Fitting an antibody to a helical face of a DUF3168 protein

A surface rich in alanine, glycine and proline gives an antibody few side chains to grip, and charged groups beside it are costly to strip of water unless they receive new partners. This was the problem posed by a site on a DUF3168 domain-containing protein from Pseudomonadota, where a largely nonpolar helical stretch lay beside an acidic helix and a loop.

The target sequence was: MRAESILYALLGASPGLAALVGTRIYLDTRPEEDALPAVVYELIHEKQDDARIGEPETVTARLQVNCLAAMAEDAVAVREAVRLACHNRSGTIAGYTVIACLEESAGPDSYDHLVNIYAKPMDFILHYLRETS

The starting antibody Fv, comprising heavy chain (HC) and light chain (LC) variable domains, was: VH: EVQLVQSGAEVKKPGASVKVSCKASGYTFTDGGFHWVRQAPGQGLEWIGGINVGISFTFYRRKFQGRVTMTADTSTSTVYMELSSLRSEDTAVYYCARLGYDDGKLYDYWGQGTLVTVSS VL: DVQVTQSPSSLSASVGDRVTITCRSSQSFEERLGIKVLSWYLHKPGKAPQLLIYETSKRASGVPDRFSGSGSGTDFTLTISSLQPEDFATYYCQQFLSISLTFGQGTKVEIK

The predicted pose of the binder on its target:
């Protein structure tokens, strides 16, 4: 897990996100019965970019961060904190050289009436060097 | 019960390095992050950077990029801040603070401070 | 990144006075996030900073009722309803929205 570790590091380093979700940042699935608000993120797609001989391989990945809350306004607040944590970040993150992390439009917001959870996604395009630094 | 205990005062010459420690107790060391803040004489509080121990992630204020390194030792529950190429304006009290995860509380626990004096 | 500025930089007041300190953020965010991430600290020379108010208006454990916080958007206020001798200190606001954290420049409260 390369792209997932990079995004987790960005999310986990954000004081603004921590103020809303604490440590409730989950890969792929959220524990049943866990508190809200929370964030669930996943890798949507990744591709190794073409590289010239002798140059380091780069990876372009798309990740989705789904912001979950009992109230819509709280999910909006969590999504803004996620944006501030991850958008336009670069440098050494989780041991990788990260060239860019840029927000993208995600799929639609949703509400799961069976469990009364609002879900508001945001995607990120992550461009980074495959080898650790 | 959470405690942050810092290393003692240091006197350094310009161009030297200093490494300040902050030993944590009373909670699970890998569950959060530590931030470093300093106060120079007659100045306000200045954030330096932080480390999230559980994910081995560091981030520094741009002003300190290239001169500061933050590390953690989980076997001793201790975080470190090392500042190199010291100048007289680096004279300050250096604090470690724990990133709070309860209802938006940040800096809810602070170390006692470490005076670093840089003089010729 | 977001900057916060405090007003005034210093003030002199008597024991029993009502004191008001303001903090202005350089930009506005979603209202609930802005409120959640705004804190006030007290700092006395030779001592560690002390958390007073978090989430704009919530008192930290052990903080007396005379301290209150309010605000939204870009404008936030700390009020000390009846100044006590132990309240002689420098007060800082902080809004921790992103990875880069900055404190306000501080407000020194002097008792005369």
């Amino acid at each position: 897990m390369r792209a997932e570790s990079i995004l987790y590091a960005l999310l986990g380093a954000s004081p603004g996100l921590a103020a809303l979700v604490g440590t409730r940042i989950y890969l792929d699935t959220r524990p049943e019965e866990d508190a809200l608000p929370a964030v669930v993120y996943e890798l949507i797609h990744e591709k190794q970019d073409d590289a010239r001989i002798g140059e380091p391989e780069t990876v372009t990945a798309r990740l989705q961060v789904n912001c979950l809350a009992a109230m819509a306004e709280d999910a909006v607040a969590v999504r803004e904190a996620v944006r501030l944590a991850c958008h336009n970040r670069s440098g050494t993150i989780a041991g990788y050289t990260v060239i860019a992390c840029l927000e993208e439009s995600a799929g639609p917001d949703s509400y799961d009436h069976l469990v009364n959870i609002y879900a508001k996604p945001m995607d990120f395009i992550l461009h980074y060097l495959r080898e650790t630094s | 019960e959470v405690q942050l205990v810092q290393s003692g005062a240091e006197v350094k010459k310009p161009g030297a390095s200093v490494k300040v420690s902050c030993k944590a107790s009373g909670y699970t060391f890998t569950d959060g992050g530590f931030h470093w803040v300093r106060q120079a004489p007659g100045q306000g509080l200045e954030w330096i950077g932080g480390i999230n121990v559980g994910i081995s992630f560091t981030f520094y204020r741009r002003k300190f990029q290239g001169r500061v390194t933050m590390t953690a030792d989980t076997s001793t529950s201790t975080v470190y801040m090392e500042l190199s190429s010291l100048r007289s304006e680096d004279t300050a009290v250096y604090y470690c603070a724990r990133l709070g995860y309860d209802d938006g509380k940040l800096y809810d626990y602070w170390g006692q401070g470490t005076l670093v004096t840089v003089s010729s | 990144d977001v900057q916060v500025t405090q007003s005034p930089s210093s003030l002199s007041a008597s024991v029993g006075d009502r004191v008001t300190i303001t903090c202005r953020s350089s930009q506005s965010f979603e209202e609930r996030l802005g409120i959640k991430v705004l804190s006030w600290y007290l700092h006395k020379p030779g001592k560690a900073p002390q958390l007073l108010i978090y989430e704009t208006s919530k008192r930290a454990s052990g903080v007396p009722d005379r301290f209150s916080g309010s605000g939204s958007g870009t404008d936030f206020t700390l009020t000390i309803s009846s100044l006590q001798p132990e309240d002689f200190a420098t007060y800082y606001c902080q809004q921790f929205l992103s990875i880069s954290l900055t404190f306000g420049q501080g407000t020194k409260v002097e008792i005369k």

Residues were numbered sequentially along each chain, without an antibody numbering scheme, and the binding loops are called CDRs. All structures and effects were computed rather than measured, with each outcome drawn from a comparison of predicted interfaces.

The first step changed HC phenylalanine 57 to tyrosine, and the variant underperformed the starting design in silico. HC Phe57, in CDR-H2, had rested against target Ala9, Leu10, Ala13 and Ile93. Tyrosine keeps the ring but adds a hydroxyl, which may have been awkward to accommodate on this nonpolar patch with the loop as it then stood. The variant could not be placed reliably on the target, so that explanation remained a guess. Phenylalanine stayed.

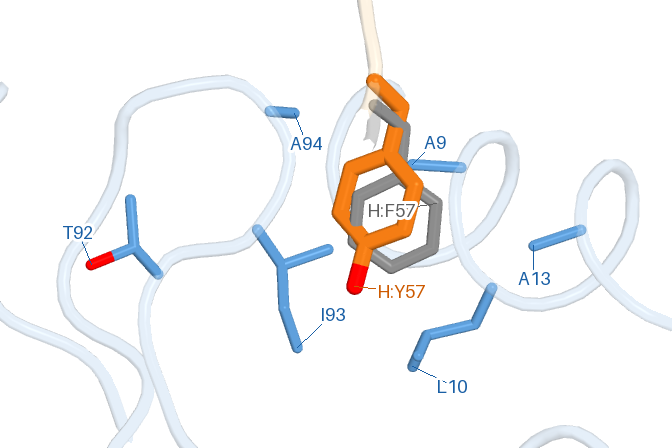
HC phenylalanine 57 (gray) to tyrosine (orange) is overlaid on the earlier pose, with target residues including Leu10, Ala13 and Ile93 in blue. The close-ups each come from a single predicted structure, whose polar contacts are dashed; some don't hold up in repeat predictions, and the text doesn't count them.

The second step combined LC glutamate 30 to leucine with LC arginine 32 to aspartate, and predicted affinity was lower. In CDR-L1, LC Glu30 had touched target Val76 and Ala77 and hydrogen-bonded through its backbone to target Glu80. LC Arg32 had lain against target Glu73 and formed a salt bridge with target Asp74. No dependable arrangement emerged for the variant. Putting a negative charge beside two carboxylates was a plausible cause, although the leucine's share was unknown. Both mutations were dropped.

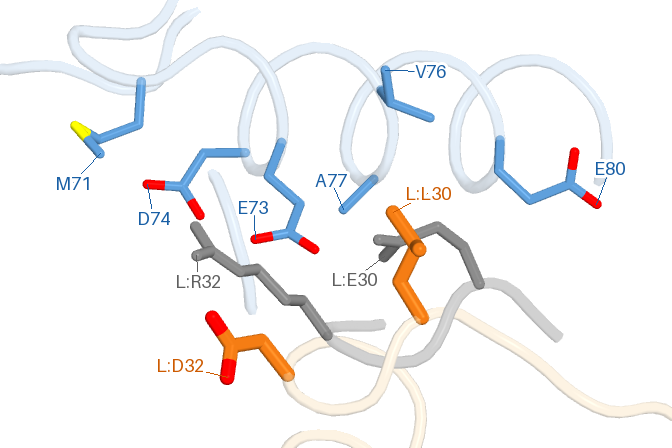
LC glutamate 30 to leucine and LC arginine 32 to aspartate are shown with target Glu73, Asp74, Val76, Ala77 and Glu80.

The third step, LC glutamate 30 to valine, was predicted to boost binding. Valine preserved the contacts with target Val76 and Ala77 and the backbone hydrogen bond to target Glu80, and it also leaned on that glutamate. LC Arg32 gained a salt bridge with target Glu73, while LC Leu33 reached target Gly16 and LC Lys36 reached target Ala19. HC Phe57 lost touch with target Ala9. Removing a negative charge from beside the acidic helix probably relieved repulsion. This variant became the best design so far.

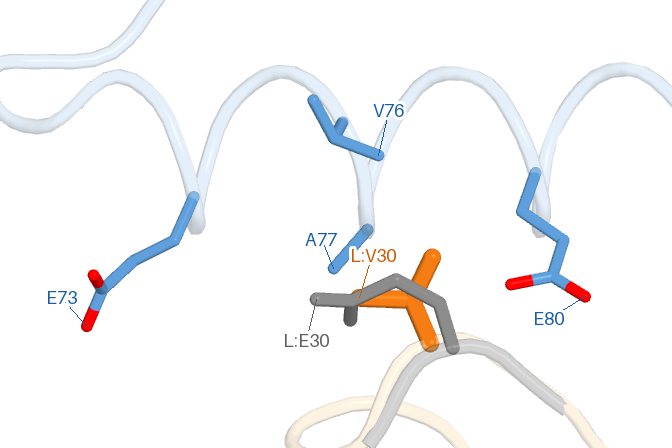
LC glutamate 30 to valine is shown beside target Glu73, Val76, Ala77 and Glu80.

The fourth step changed LC phenylalanine 29 to leucine and LC serine 98 to asparagine, with a strongly negative predicted effect. LC Phe29 had covered target Glu80 and Leu84, and LC Ser98, in CDR-L3, had hydrogen-bonded to target Arg89. Leucine offers less surface than an aromatic ring, and asparagine holds its polar atoms farther out than serine does. Either could have spoiled the fit, but the modelled complex was too uncertain to tell. Neither was kept.

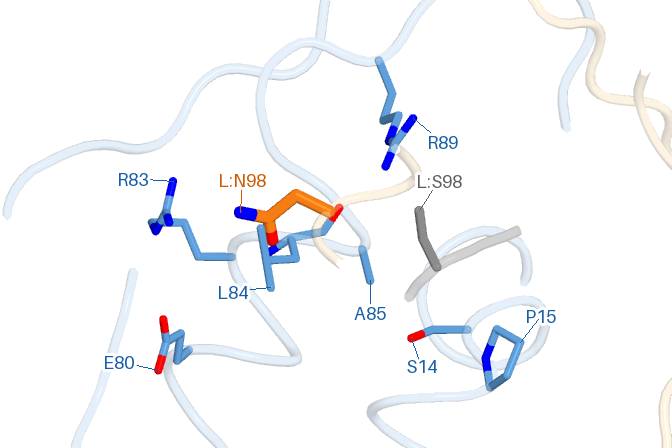
LC serine 98 to asparagine is superimposed on the earlier pose near target Pro15, Leu84 and Arg89.

The fifth step paired HC glycine 104 to tyrosine with LC valine 30 to serine, and predicted affinity was far lower than for the best design so far. HC Gly104, in CDR-H3, had made no consistent contact with the target, but glycine can permit turns and close packing that a bulky residue cannot. Serine, meanwhile, offered less nonpolar surface than the valine that had met target Val76, Ala77 and Glu80. With no trustworthy structure for the variant, this step alone could not distinguish the two explanations, and the pair was set aside.

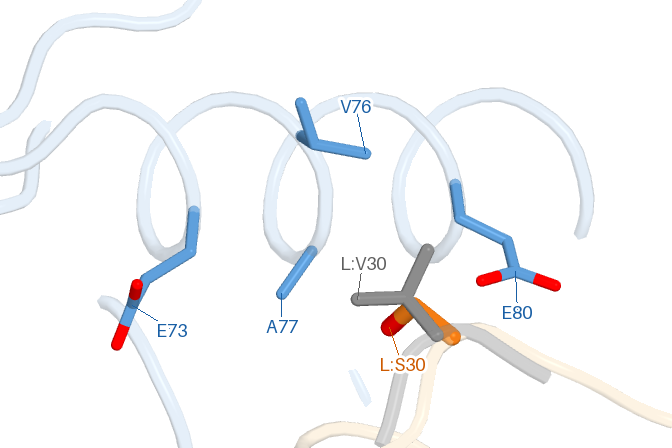
LC valine 30 to serine is laid over the earlier pose beside target Glu73, Val76, Ala77 and Glu80.

The sixth step joined HC isoleucine 55 to valine with LC valine 30 to serine, and it outperformed the best design so far in silico. HC Ile55 had touched target Ala9 and Ala13. The shorter valine kept the Ala9 contact and made a backbone-to-backbone hydrogen bond with target Ala94. LC Ser30 gave up valine's packing but added a hydrogen bond to target Glu80 alongside the backbone one, while LC Leu33 lost contact with target Gly16. Either mutation could have supplied the gain, and both were carried forward. Since serine was tolerated here, the tyrosine at HC position 104 became the likelier cause of the preceding loss.

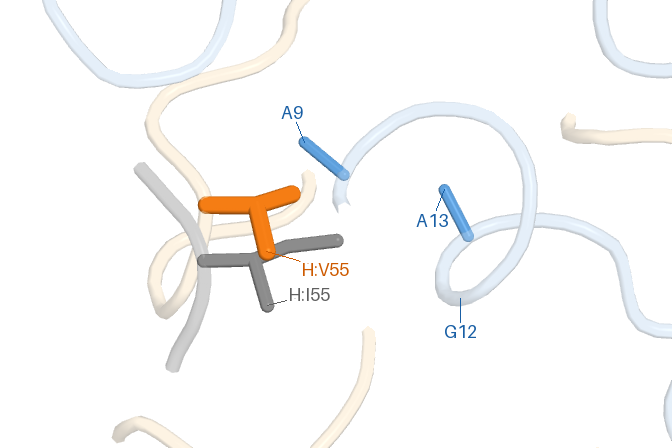
HC isoleucine 55 to valine is shown with target Ala9, Gly12 and Ala13.

In the seventh step, LC valine 37 to histidine and LC serine 98 to histidine were together expected to hurt binding badly. LC Val37 had only grazed target Gly16, whereas LC Ser98 had hydrogen-bonded to target Arg89. The imidazole rings may have crowded these positions or broken that bond, although their placement could not be established. The earlier residues remained.

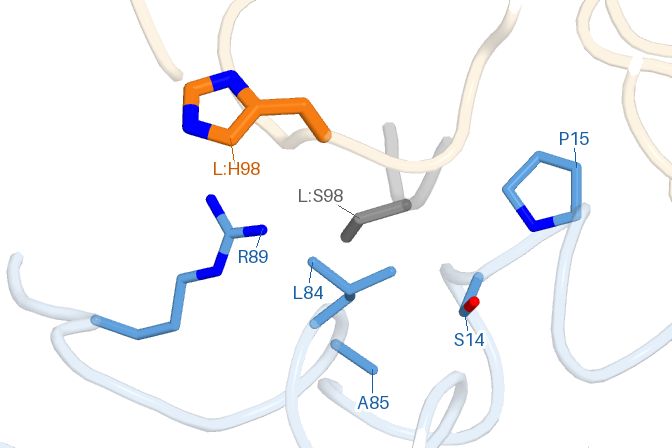
LC serine 98 to histidine is overlaid on the earlier pose near target Ser14, Pro15, Leu84 and Arg89.

The eighth step introduced HC asparagine 52 to aspartate and LC arginine 32 to serine, a combination predicted to diminish binding sharply. HC Asn52 had sat against target Ala13, and LC Arg32 had touched target Glu73 and paired with target Asp74. The variant had no well-defined binding mode. One mutation put a charge beside a nonpolar residue and the other removed a complementary charge, so both were suspects, and both were discarded.

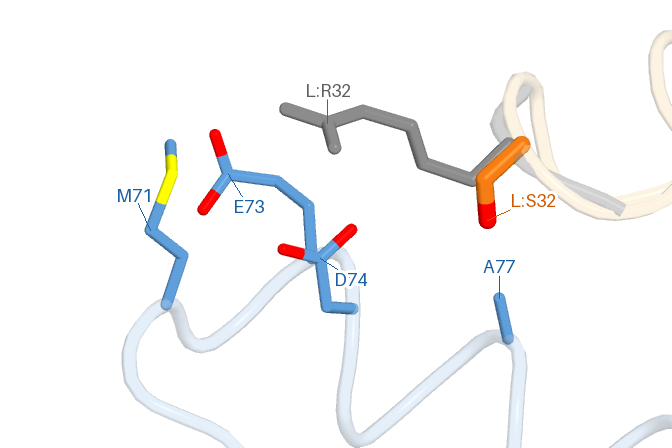
LC arginine 32 to serine is superimposed on the earlier pose with target Met71, Glu73, Asp74 and Ala77.

The ninth step changed LC serine 98 to glutamine, and the predicted effect was negative. The hydrogen bond to target Arg89 disappeared, and the longer side chain merely brushed target Pro15, Leu84 and Arg89. HC Asn52 gained a hydrogen bond to the backbone of target Gly12, and LC Leu97 met target Leu84, but these did not compensate. This single mutation suggested that the position suited a short polar residue, consistent with the asparagine and histidine variants. Serine was retained.

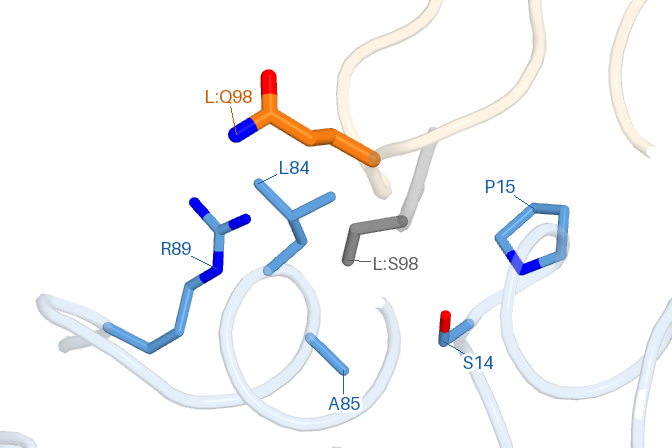
LC serine 98 to glutamine is shown near target Pro15, Leu84 and Arg89.

The tenth step combined HC serine 56 to aspartate with HC phenylalanine 57 to tyrosine, and predicted affinity was higher. HC Ser56 had only skimmed the target loop from Thr92 to Gly95. Aspartate made a backbone-to-backbone hydrogen bond with target Ala94 and also bonded to the backbone of target Gly95. HC Tyr57 preserved the ring's contacts with target Leu10, Ala13 and Ile93. Because tyrosine alone had underperformed, firmer anchoring at HC position 56 was an attractive explanation. However, aspartate was never tried alone, and other residues had changed since the first step. The pair entered the best design so far.

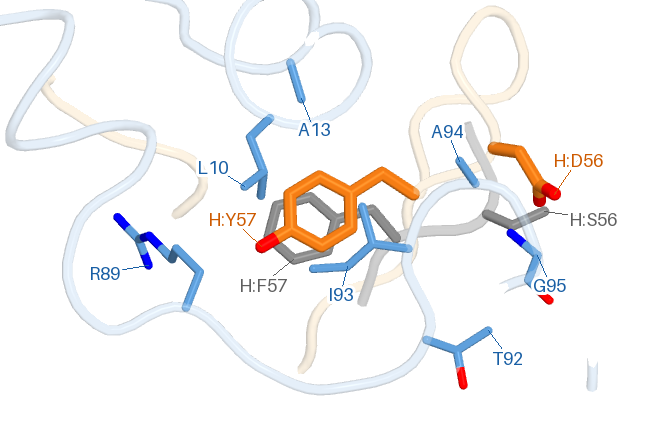
HC serine 56 to aspartate and HC phenylalanine 57 to tyrosine are shown with target Leu10, Ala13, Ile93, Ala94 and Gly95.

The eleventh step, LC phenylalanine 96 to tryptophan, underperformed in silico by a wide margin. Both rings lay against target Pro15, so the local contact did not explain the result. Elsewhere, HC Leu99 and Leu106 gained contact with that proline, and HC Asn52 bonded to the backbone of target Gly12. Against this, HC Asp56 lost its bond to target Gly95, HC Tyr101 left target Ala19, and LC Arg32 no longer packed against target Glu73. The larger ring may have nudged the whole interface. Phenylalanine was kept.

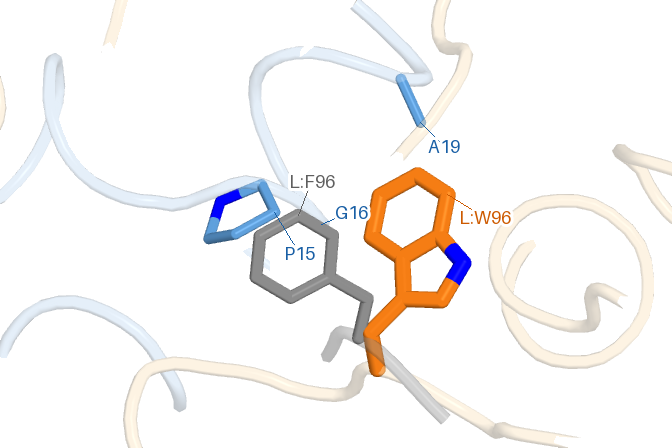
LC phenylalanine 96 to tryptophan is shown beside target Pro15, Gly16 and Ala19.

The twelfth step changed HC threonine 58 to asparagine and LC leucine 33 to tyrosine, and was predicted to diminish binding greatly. HC Thr58 had made only glancing contact with target Thr92, while LC Leu33 had nestled among target Gly16, Glu80 and Ala81. Tyrosine may have been too large for that space between helices, but the variant's position was unresolved and the asparagine could not be cleared. Neither mutation was adopted.

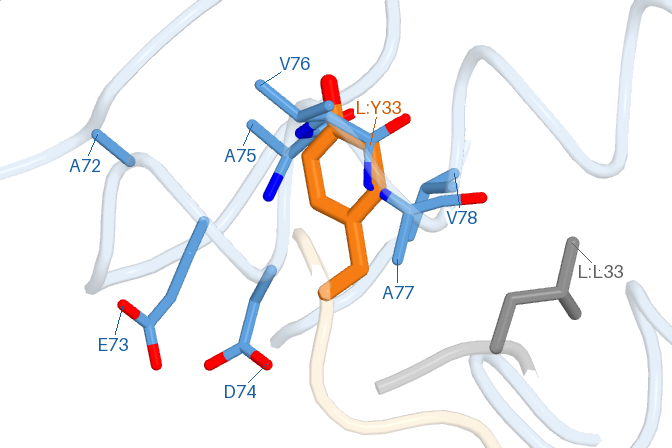
LC leucine 33 to tyrosine is laid over the earlier pose, with target residues Ala72 through Val78 drawn.

In the thirteenth step, LC serine 30 to tyrosine was expected to hurt binding. The ring spread across target Glu73, Val76 and Ala77, and the backbone hydrogen bond to target Glu80 survived, but serine's additional bond was lost. Broader contact evidently did not make up the difference. Taken with the earlier valine result, this suggested a preference for a small, uncharged residue, and serine stayed.

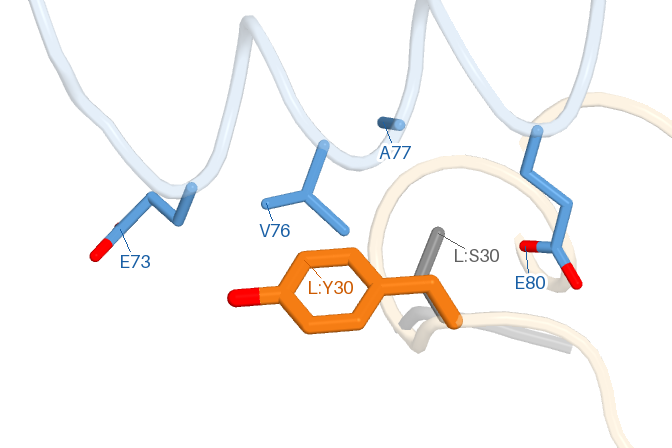
LC serine 30 to tyrosine is shown with target Glu73, Val76, Ala77 and Glu80.

The fourteenth step paired HC asparagine 52 to glycine with HC tyrosine 101 to lysine, and predicted affinity was much lower. HC Asn52 had touched target Ala13, and HC Tyr101 had covered target Ala18 and Ala19, but neither replacement held a lasting contact. The antibody shifted, bringing HC Phe59 onto target Leu10, Ala13 and Ile93, while HC Val55 left target Ala9 and HC Asp56 lost its bonds to target Ala94 and Gly95. Either original residue, or both, may have helped set the heavy chain's orientation. The pair was rejected.

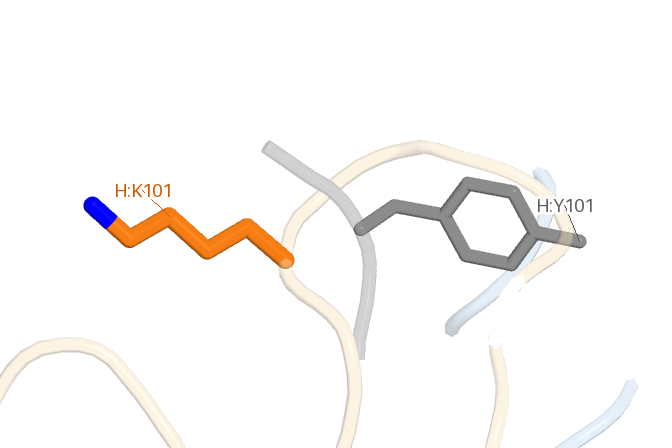
HC tyrosine 101 to lysine is shown with the earlier antibody laid onto the new pose and no target residue near enough to draw.

The best design overall came from the tenth step and far outperformed the start in silico, although its predicted interface was only moderately certain. Its net mutations were HC isoleucine 55 to valine, HC serine 56 to aspartate, HC phenylalanine 57 to tyrosine and LC glutamate 30 to serine.

Its sequence was: VH: EVQLVQSGAEVKKPGASVKVSCKASGYTFTDGGFHWVRQAPGQGLEWIGGINVGVDYTFYRRKFQGRVTMTADTSTSTVYMELSSLRSEDTAVYYCARLGYDDGKLYDYWGQGTLVTVSS VL: DVQVTQSPSSLSASVGDRVTITCRSSQSFSERLGIKVLSWYLHKPGKAPQLLIYETSKRASGVPDRFSGSGSGTDFTLTISSLQPEDFATYYCQQFLSISLTFGQGTKVEIK

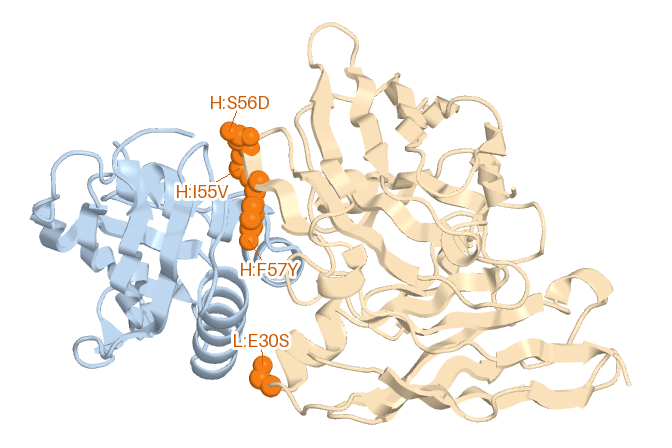
The whole final complex is shown with the target in pale blue, the antibody in pale orange and side chains that differ from the start as orange spheres.

Along the target's acidic helix, the predictions favored a small neutral residue at LC position 30 beside target Glu80 and arginine at LC position 32 facing target Glu73 and Asp74, flanked by nonpolar LC Phe29 and Leu33. In CDR-H2 they favored the combination of compact HC Val55 on target Tyr8 and Ala9, HC Asp56 bonding to the target backbone at Ala94 and Gly95, and aromatic HC Tyr57 over target Leu10, Ala13 and Ile93. Between these regions, they favored keeping LC Phe96 on target Pro15, HC Asn52 on target Ala13, HC Tyr101 on target Ala18 and Ala19, and a short polar side chain at LC position 98. They argued against negative charge at LC position 30 and against large replacements at LC positions 30, 96 and 98. On the weaker evidence of paired mutations, they also argued against removing the positive charge at LC position 32 or adding bulk at LC position 33 or HC position 104.